The starting design is a 118-residue nanobody set against a BolA-like protein from Filarioidea, or possibly one domain of it.

Target sequence: MNVTLQKKLEMALKPTHLSVEDFSDGCGLKFRLVIVSDSFDNKTTLASHRLVYDVLKEEMQAIHALEIKTYTPEKWNAIDESEKTKTVY

Starting nanobody: EVQLVESGGGLVQPGGSLRLSCTASGMTSDNNDLGWYRQAPGNQRELAATINSGGGTEYADSVKGRFTISRDKNTVYLQMNSLKPEDTAVYYCHLLLIEDPNTITMYWGQGTQVTVSS

Predicted complex (target, then binder):
């Protein structure tokens, strides 16, 4: 699943930064995504997340929790380094 | 920890009614949507209905006029009327949390079976 998510996101969104973290437990598949892409330029938060959902719609059938952080490269570069550390964990 | 507890599924005849409920706990944000997705055998999971924290609703075209979504704080209800065999599916409670301007977290419950059959 992790490799599949990474491949699909890379192909569809061509991110400058991508993190896929598996934190699944006995309650089902759970992932945290950090995606930095120009594909999010001029989009609302909801529109950006709908774009990600559409890329992963097949995989979503098995997922019980999905945390999605989306950034443009400009927003990502403006973030304090301590905040970037929080978004990874 | 966010938890979603669903109930209300079952077997019903065509034209019948069911009411689903789901209680969400452990939420970290008041800015959230609650709702229901459904998955029929051999199909992808699809949105049936959502309701935001302000009471705004959205319905799939296939259920408009027959299903009514409502919420009381962290409990969401789906009143399903005039049920058809095509409504047979596992219905998943869905929570969308808007945690900050860049972070949305989505949750789905374990699902409750709705079967519409003669």
């Amino acid at each position: 699943m992790n490799v599949t998510l990474q491949k699909k996101l890379e192909m569809a969104l061509k991110p400058t930064h991508l993190s896929v973290e598996d934190f699944s437990d006995g309650c089902g598949l759970k992932f945290r995504l950090v995606i930095v892409s120009d594909s999010f330029d001029n989009k609302t938060t909801l529109a950006s997340h709908r774009l990600v959902y559409d890329v992963l719609k097949e995989e979503m059938q098995a997922i019980h929790a999905l945390e999605i952080k989306t950034y443009t490269p400009e927003k990502w570069n403006a973030i304090d380094e301590s905040e970037k550390t929080k978004t990874v964990y | 920890e966010v938890q979603l507890v669903e109930s209300g599924g079952g077997l019903v005849q065509p034209g019948g009614s069911l009411r689903l409920s789901c209680t969400a706990s452990g939420m970290t944000s008041d800015n959230n949507d609650l709702g229901w997705y459904r998955q029929a055998p051999g199909n992808q999971r699809e949105l049936a209905a959502t309701i935001n924290s302000g009471g705004g609703t959205e319905y799939a075209d296939s259920v408009k006029g027959r299903f009514t979504i409502s919420r009381d704080k962290n409990t969401v209800y789906l009143q399903m009327n005039s049920l058809k065999p095509e409504d047979t599916a596992v219905y998943y409670c869905h929570l969308l949390l808007i945690e900050d301007p860049n972070t949305i977290t989505m949750y789905w419950g374990q699902g409750t079976q709705v079967t519409v059959s003669s």

Residues are numbered sequentially along each chain, not by an antibody scheme. All structures and binding effects here are computed predictions, with no experimental measurement behind them.

The nanobody's CDR3 runs along a target strand, with N102, I104, M106 and framework residue W108 pairing backbone to backbone with the target's T70, I68, L66 and H64, respectively. The binder's L96, I98 and I104 rest against L46 on a neighbouring target helix, while framework residues Q39, Q44 and R45 meet the target's Q61. Each variant is built on the current lead, initially this design, and compared with it.

The predicted effect of T103V with Y107H is that binding gets much weaker. In the lead, CDR3 residue T103 lies against the target's E67 and K69 and hydrogen bonds to K69, while Y107 rests on the target's A65. Valine keeps threonine's shape without its hydroxyl, and histidine is smaller and more polar than tyrosine. The variant cannot be placed reliably on the target, so its contacts are unknown and neither substitution can be singled out. Both are dropped.

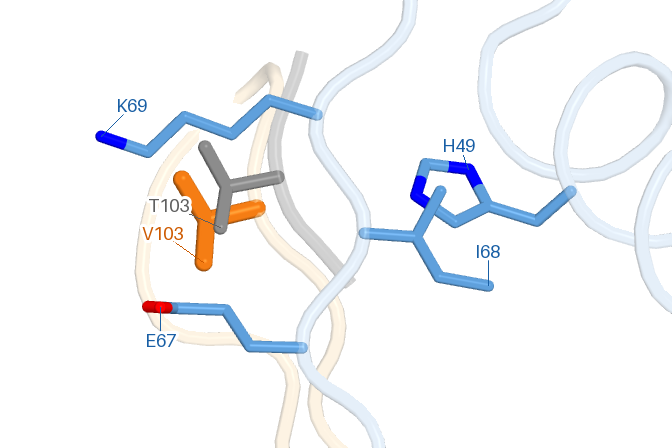
T103V near the target's H49, E67, I68 and K69, with the old side chain in gray, the new one in orange and target residues in blue. Throughout, dashed lines are the polar contacts of just the one model drawn; the text counts only contacts that most of the models share.

I104T is predicted to leave the binder holding the target less tightly. The isoleucine reaches T45, L46 and H49 on the target helix. Threonine keeps the backbone pairing with I68 and offers H49 a side-chain hydrogen bond, but no longer reaches T45 or L46. In this background, the polar contact apparently does not repay the lost packing, so I104 stays.

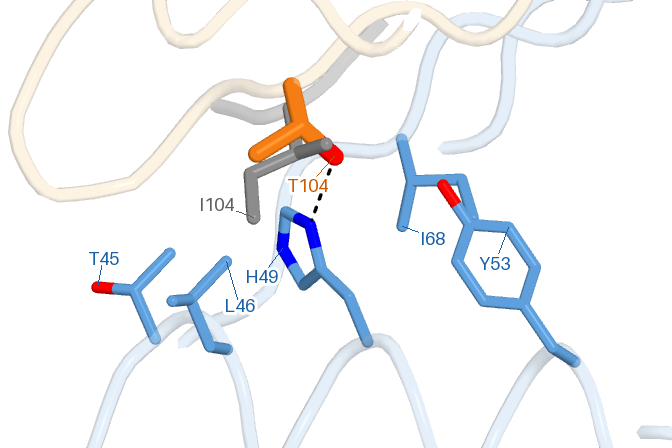
I104T with the target's T45, L46, H49, Y53 and I68.

On the matter of D33Y, predicted binding improves. The aspartate in CDR1 has no stable contact, whereas tyrosine packs against the target's L46. Covering that leucine with a large side chain plausibly explains the gain. An unfavourable approach between the binder's E99 and the target's E67, both negative, also disappears. This variant becomes the current lead.

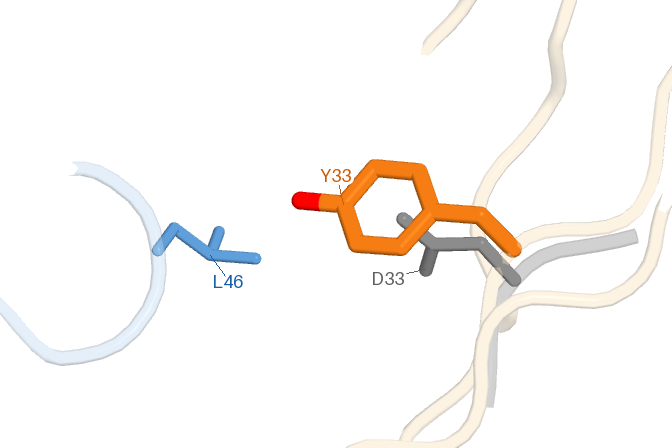
D33Y beside the target's L46.

The predicted effect of Y33A with I104S is that binding gets much weaker. Alanine is too short to reach the target's L46. Serine hydrogen bonds to the target's H49 but gives up isoleucine's packing on T45 and L46, and the binder's T103 loses its bond to K69. Stripping cover from L46 at both positions may be the cost, though their shares cannot be separated. The lead is unchanged.

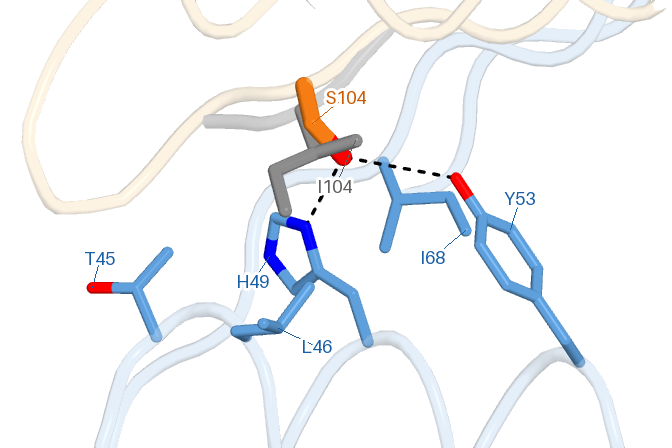
I104S with the target's T45, L46, H49, Y53 and I68.

N102T is expected to leave the binder gripping the target far less tightly. Threonine preserves the backbone pairing with the target's T70 and the packing on Y71. Missing are the hydrogen bond from asparagine's side chain to the T70 backbone and the neighbouring T103 bond to K69. The longer amide seems to secure this end of the paired strands, and N102 is retained.

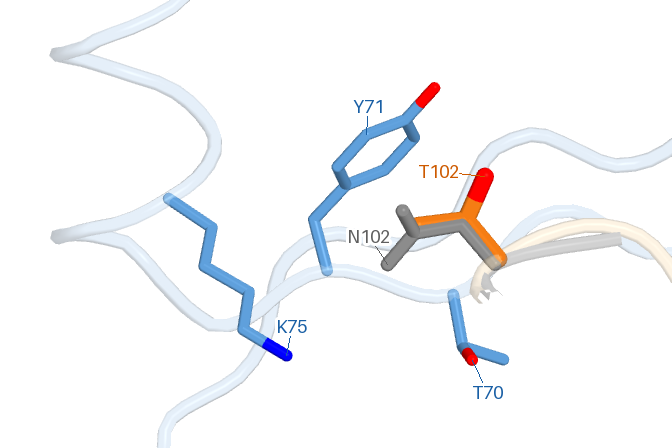
N102T with the target's T70, Y71 and K75.

With I104V and T105K together, predicted binding improves. Valine keeps the contacts with the target's H49 and I68 while letting go of T45 and L46. Lysine lies against the target's E67, as threonine did; the opposite charges could help, but no salt bridge appears. Nearby, the binder's M106 gains packing on I68 and Y107 a hydrogen bond to E67. Neither substitution can take sole credit, and both enter the lead.

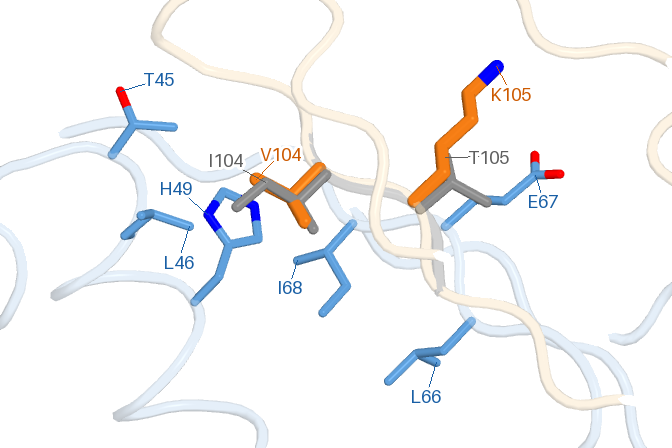
I104V and T105K with the target's T45, L46, H49, L66, E67 and I68.

The computed effect of N52S with V104T is that binding gets stronger. Position 52, in CDR2, has no lasting contact before or after. Threonine matches valine's shape and adds a hydrogen bond to the target's H49. Elsewhere, the binder's E58 forms a salt bridge with the target's R50, I98 packs on T45 and M106 on M60, although L96 leaves L46 and R45 loses hydrogen bonds to the target backbone.

Threonine at 104 was unfavourable earlier, but here it replaces a valine that already falls short of T45 and L46, and Y33 now covers L46. That context may explain the difference, though N52S could also contribute. Both substitutions are carried forward.

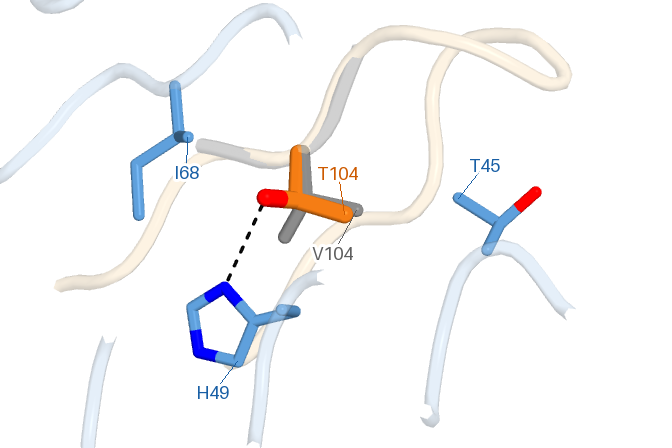
V104T with the target's T45, H49 and I68.

Y33M with T104R is predicted to leave the binder attached much less tightly. Methionine fails to hold tyrosine's contact with the target's L46. Arginine still touches H49 and pairs with I68 through its backbone, but lacks threonine's hydrogen bond to H49. The binder's Y37 and I98 also come away from the target's Y53 and T45, suggesting a looser fit along the helix. Neither substitution is kept.

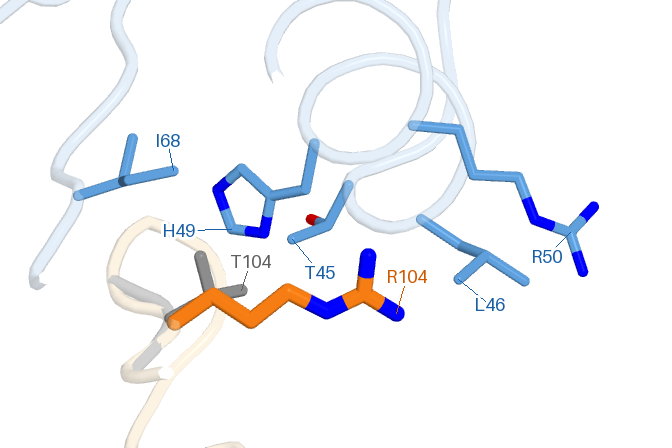
T104R with the target's T45, L46, H49, R50 and I68.

As for T104S, predicted binding is essentially unaffected. Serine reproduces threonine's hydrogen bond and packing with the target's H49, along with the backbone pairing to I68. Threonine's methyl group therefore seems dispensable in this background. The lead keeps T104.

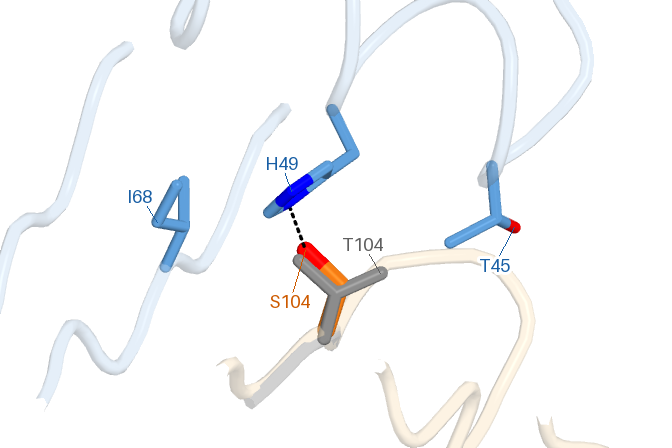
T104S with the target's T45, H49 and I68.

The expected effect of E58Q with L96M is that binding gets much weaker. Glutamine removes the charge from the binder's CDR2 position 58, and the salt bridge to the target's R50 goes with it. In CDR3, methionine keeps leucine's contact with H49 and adds L46, while the binder's M106 loses Y53. The broken charge pair is a plausible cause, but it is not tested alone. The lead stands.

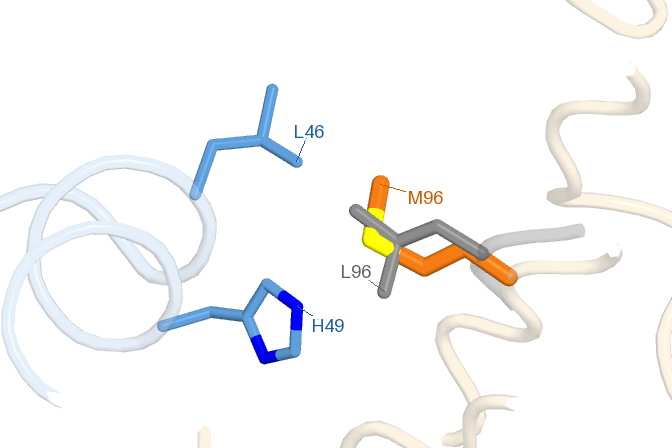
L96M with the target's L46 and H49.

As modelled, Y33L with T104F leaves the binder holding on less tightly. Leucine at 33 does not maintain contact with the target's L46. Phenylalanine at 104 spreads across the target's T45, S48, H49, I68 and T70 but cannot supply threonine's hydrogen bond, and the binder's M106 again loses Y53. The broader packing apparently fails to offset these losses, so the pair is set aside.

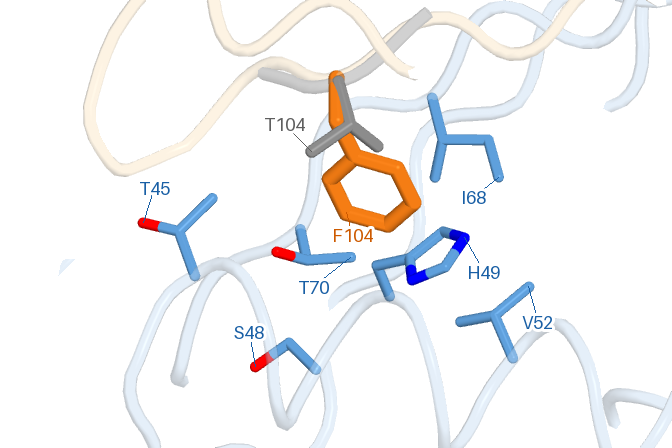
T104F with the target's T45, S48, H49, V52, I68 and T70.

On the matter of P101E with K105I, modelled binding is about the same. Glutamate keeps the backbone hydrogen bond that proline makes to the target's T45 and adds a salt bridge to K75. Isoleucine takes over lysine's packing on E67. The new charge pair brings no net gain, perhaps because water competes for it or the substitutions offset each other. Neither is adopted.

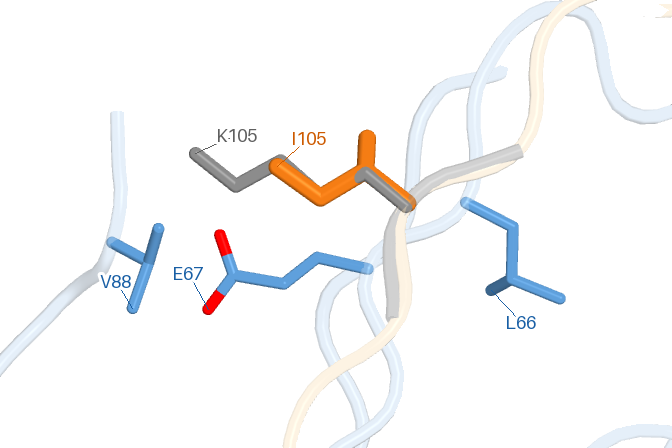
K105I with the target's L66, E67 and V88.

The predicted effect of L96F with M106Y is that binding gets weaker. Phenylalanine at 96 contacts the target's L46 in place of H49. Tyrosine at 106 keeps Y53, M60 and L66 and adds I68, but it too loses H49. The binder's Y33 and Y37 come off L46 and Y53, and its E58 no longer bridges to R50. The rigid rings may be too bulky together to let the helix settle against the binder. L96 and M106 remain.

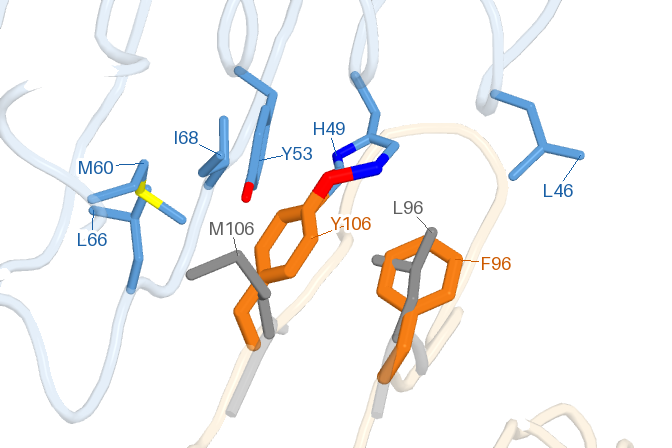
M106Y and L96F with the target's L46, H49, Y53, M60, L66 and I68.

K105F is expected to leave the binder holding the target about as tightly. Phenylalanine lies against the target's E67 just as lysine does, while the binder's W108 loses its packing on H64. Together with the isoleucine result, this suggests that position 105 needs no positive charge. The lead keeps K105.

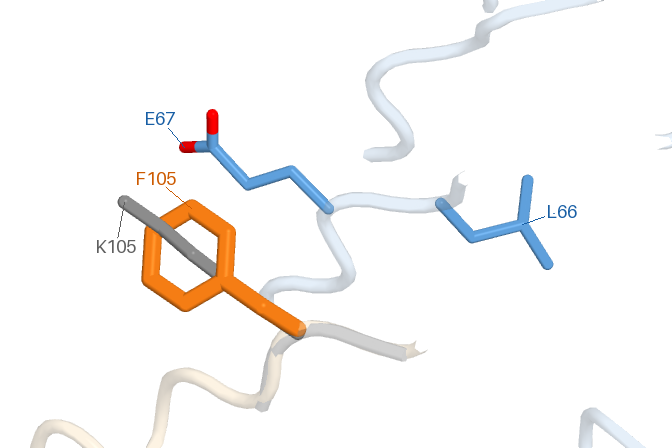
K105F with the target's L66 and E67.

With I98K and N102R, predicted binding suffers badly. The lead's I98 packs on the target's T45, and its N102 hydrogen bonds to the T70 backbone. Both become long, positive side chains near a surface that carries the target's K69 and K75. Repulsion or loss of the asparagine bond could be responsible, but no dependable bound structure emerges to show which. Both are discarded.

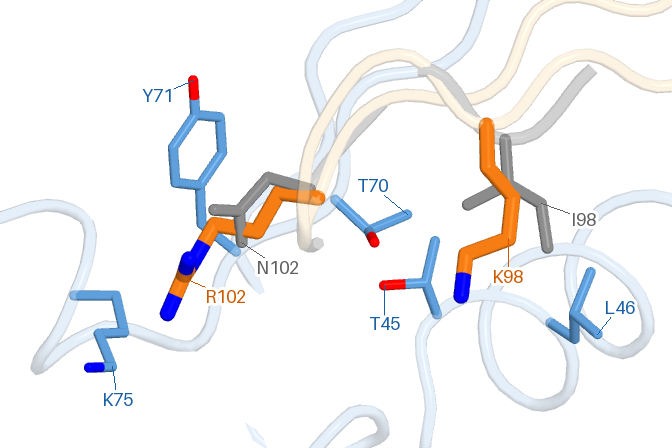
N102R and I98K with the target's T45, L46, T70, Y71 and K75.

The computed effect of Y33R with D100S is that binding gets neither stronger nor weaker. Arginine preserves the packing on the target's L46, although it brings a positive charge close to R50. CDR3 position 100 only grazes the target's T45 as either aspartate or serine. Reaching L46 may matter more than having a ring at 33, though D100S could mask a cost. The lead stays as it is.

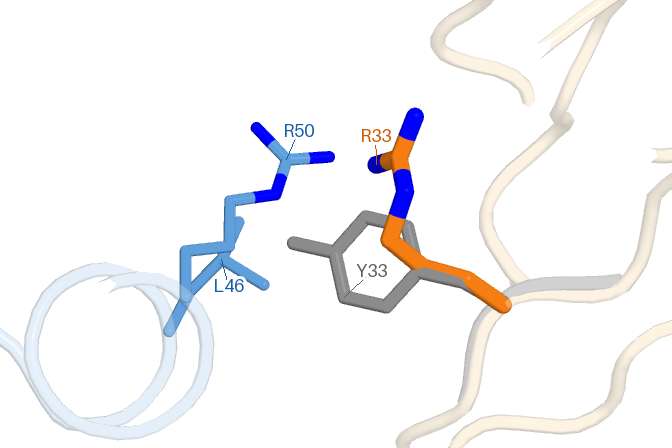
Y33R with the target's L46 and R50.

The best design overall carries D33Y, N52S, I104T and T105K. It is predicted to bind much more strongly than the starting nanobody, with a confidently modelled interface.

Final nanobody: EVQLVESGGGLVQPGGSLRLSCTASGMTSDNNYLGWYRQAPGNQRELAATISSGGGTEYADSVKGRFTISRDKNTVYLQMNSLKPEDTAVYYCHLLLIEDPNTTKMYWGQGTQVTVSS

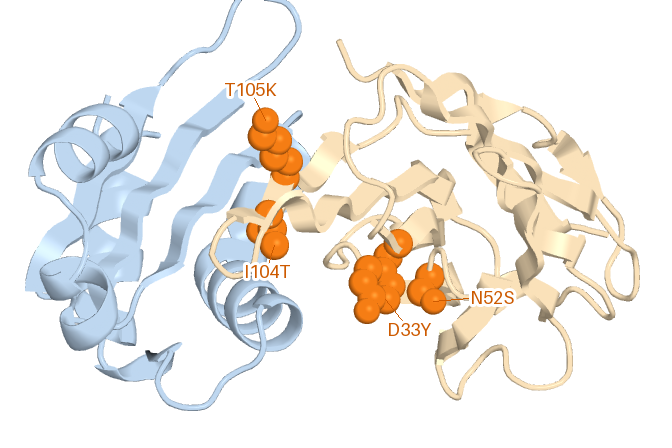
The whole final complex, with the target in pale blue, the binder in pale orange and side chains that differ from the start as orange spheres.

For this target, the predictions favor a binder that pairs with the backbone from H64 to T70 while covering the adjacent helix. Asparagine at binder position 102 is the best-supported side chain on that strand, bonding to the T70 backbone. Keeping T103 against K69 and the lead's W108 against Y53 and H64 looks prudent, though neither is tested alone. Position 105 accepts lysine or a hydrophobic residue.

On the helix, the predictions favor a side chain at binder position 33 that reaches L46, with tyrosine the clearest choice. In the final setting, a small hydroxyl residue at 104, threonine or serine, suits the target's H49, although isoleucine beats threonine in the starting design. Evidence from paired substitutions also supports a negative charge at binder position 58 facing R50, and aliphatic side chains at 96, 98 and 106.

The changes to avoid are threonine at 102, shrinking 33 and 104 together, rings at both 96 and 106, and positive charges at both 98 and 102. Extra contacts do not reliably improve predicted binding, especially when the same variant gives up existing ones with the target's L46, H49 or R50.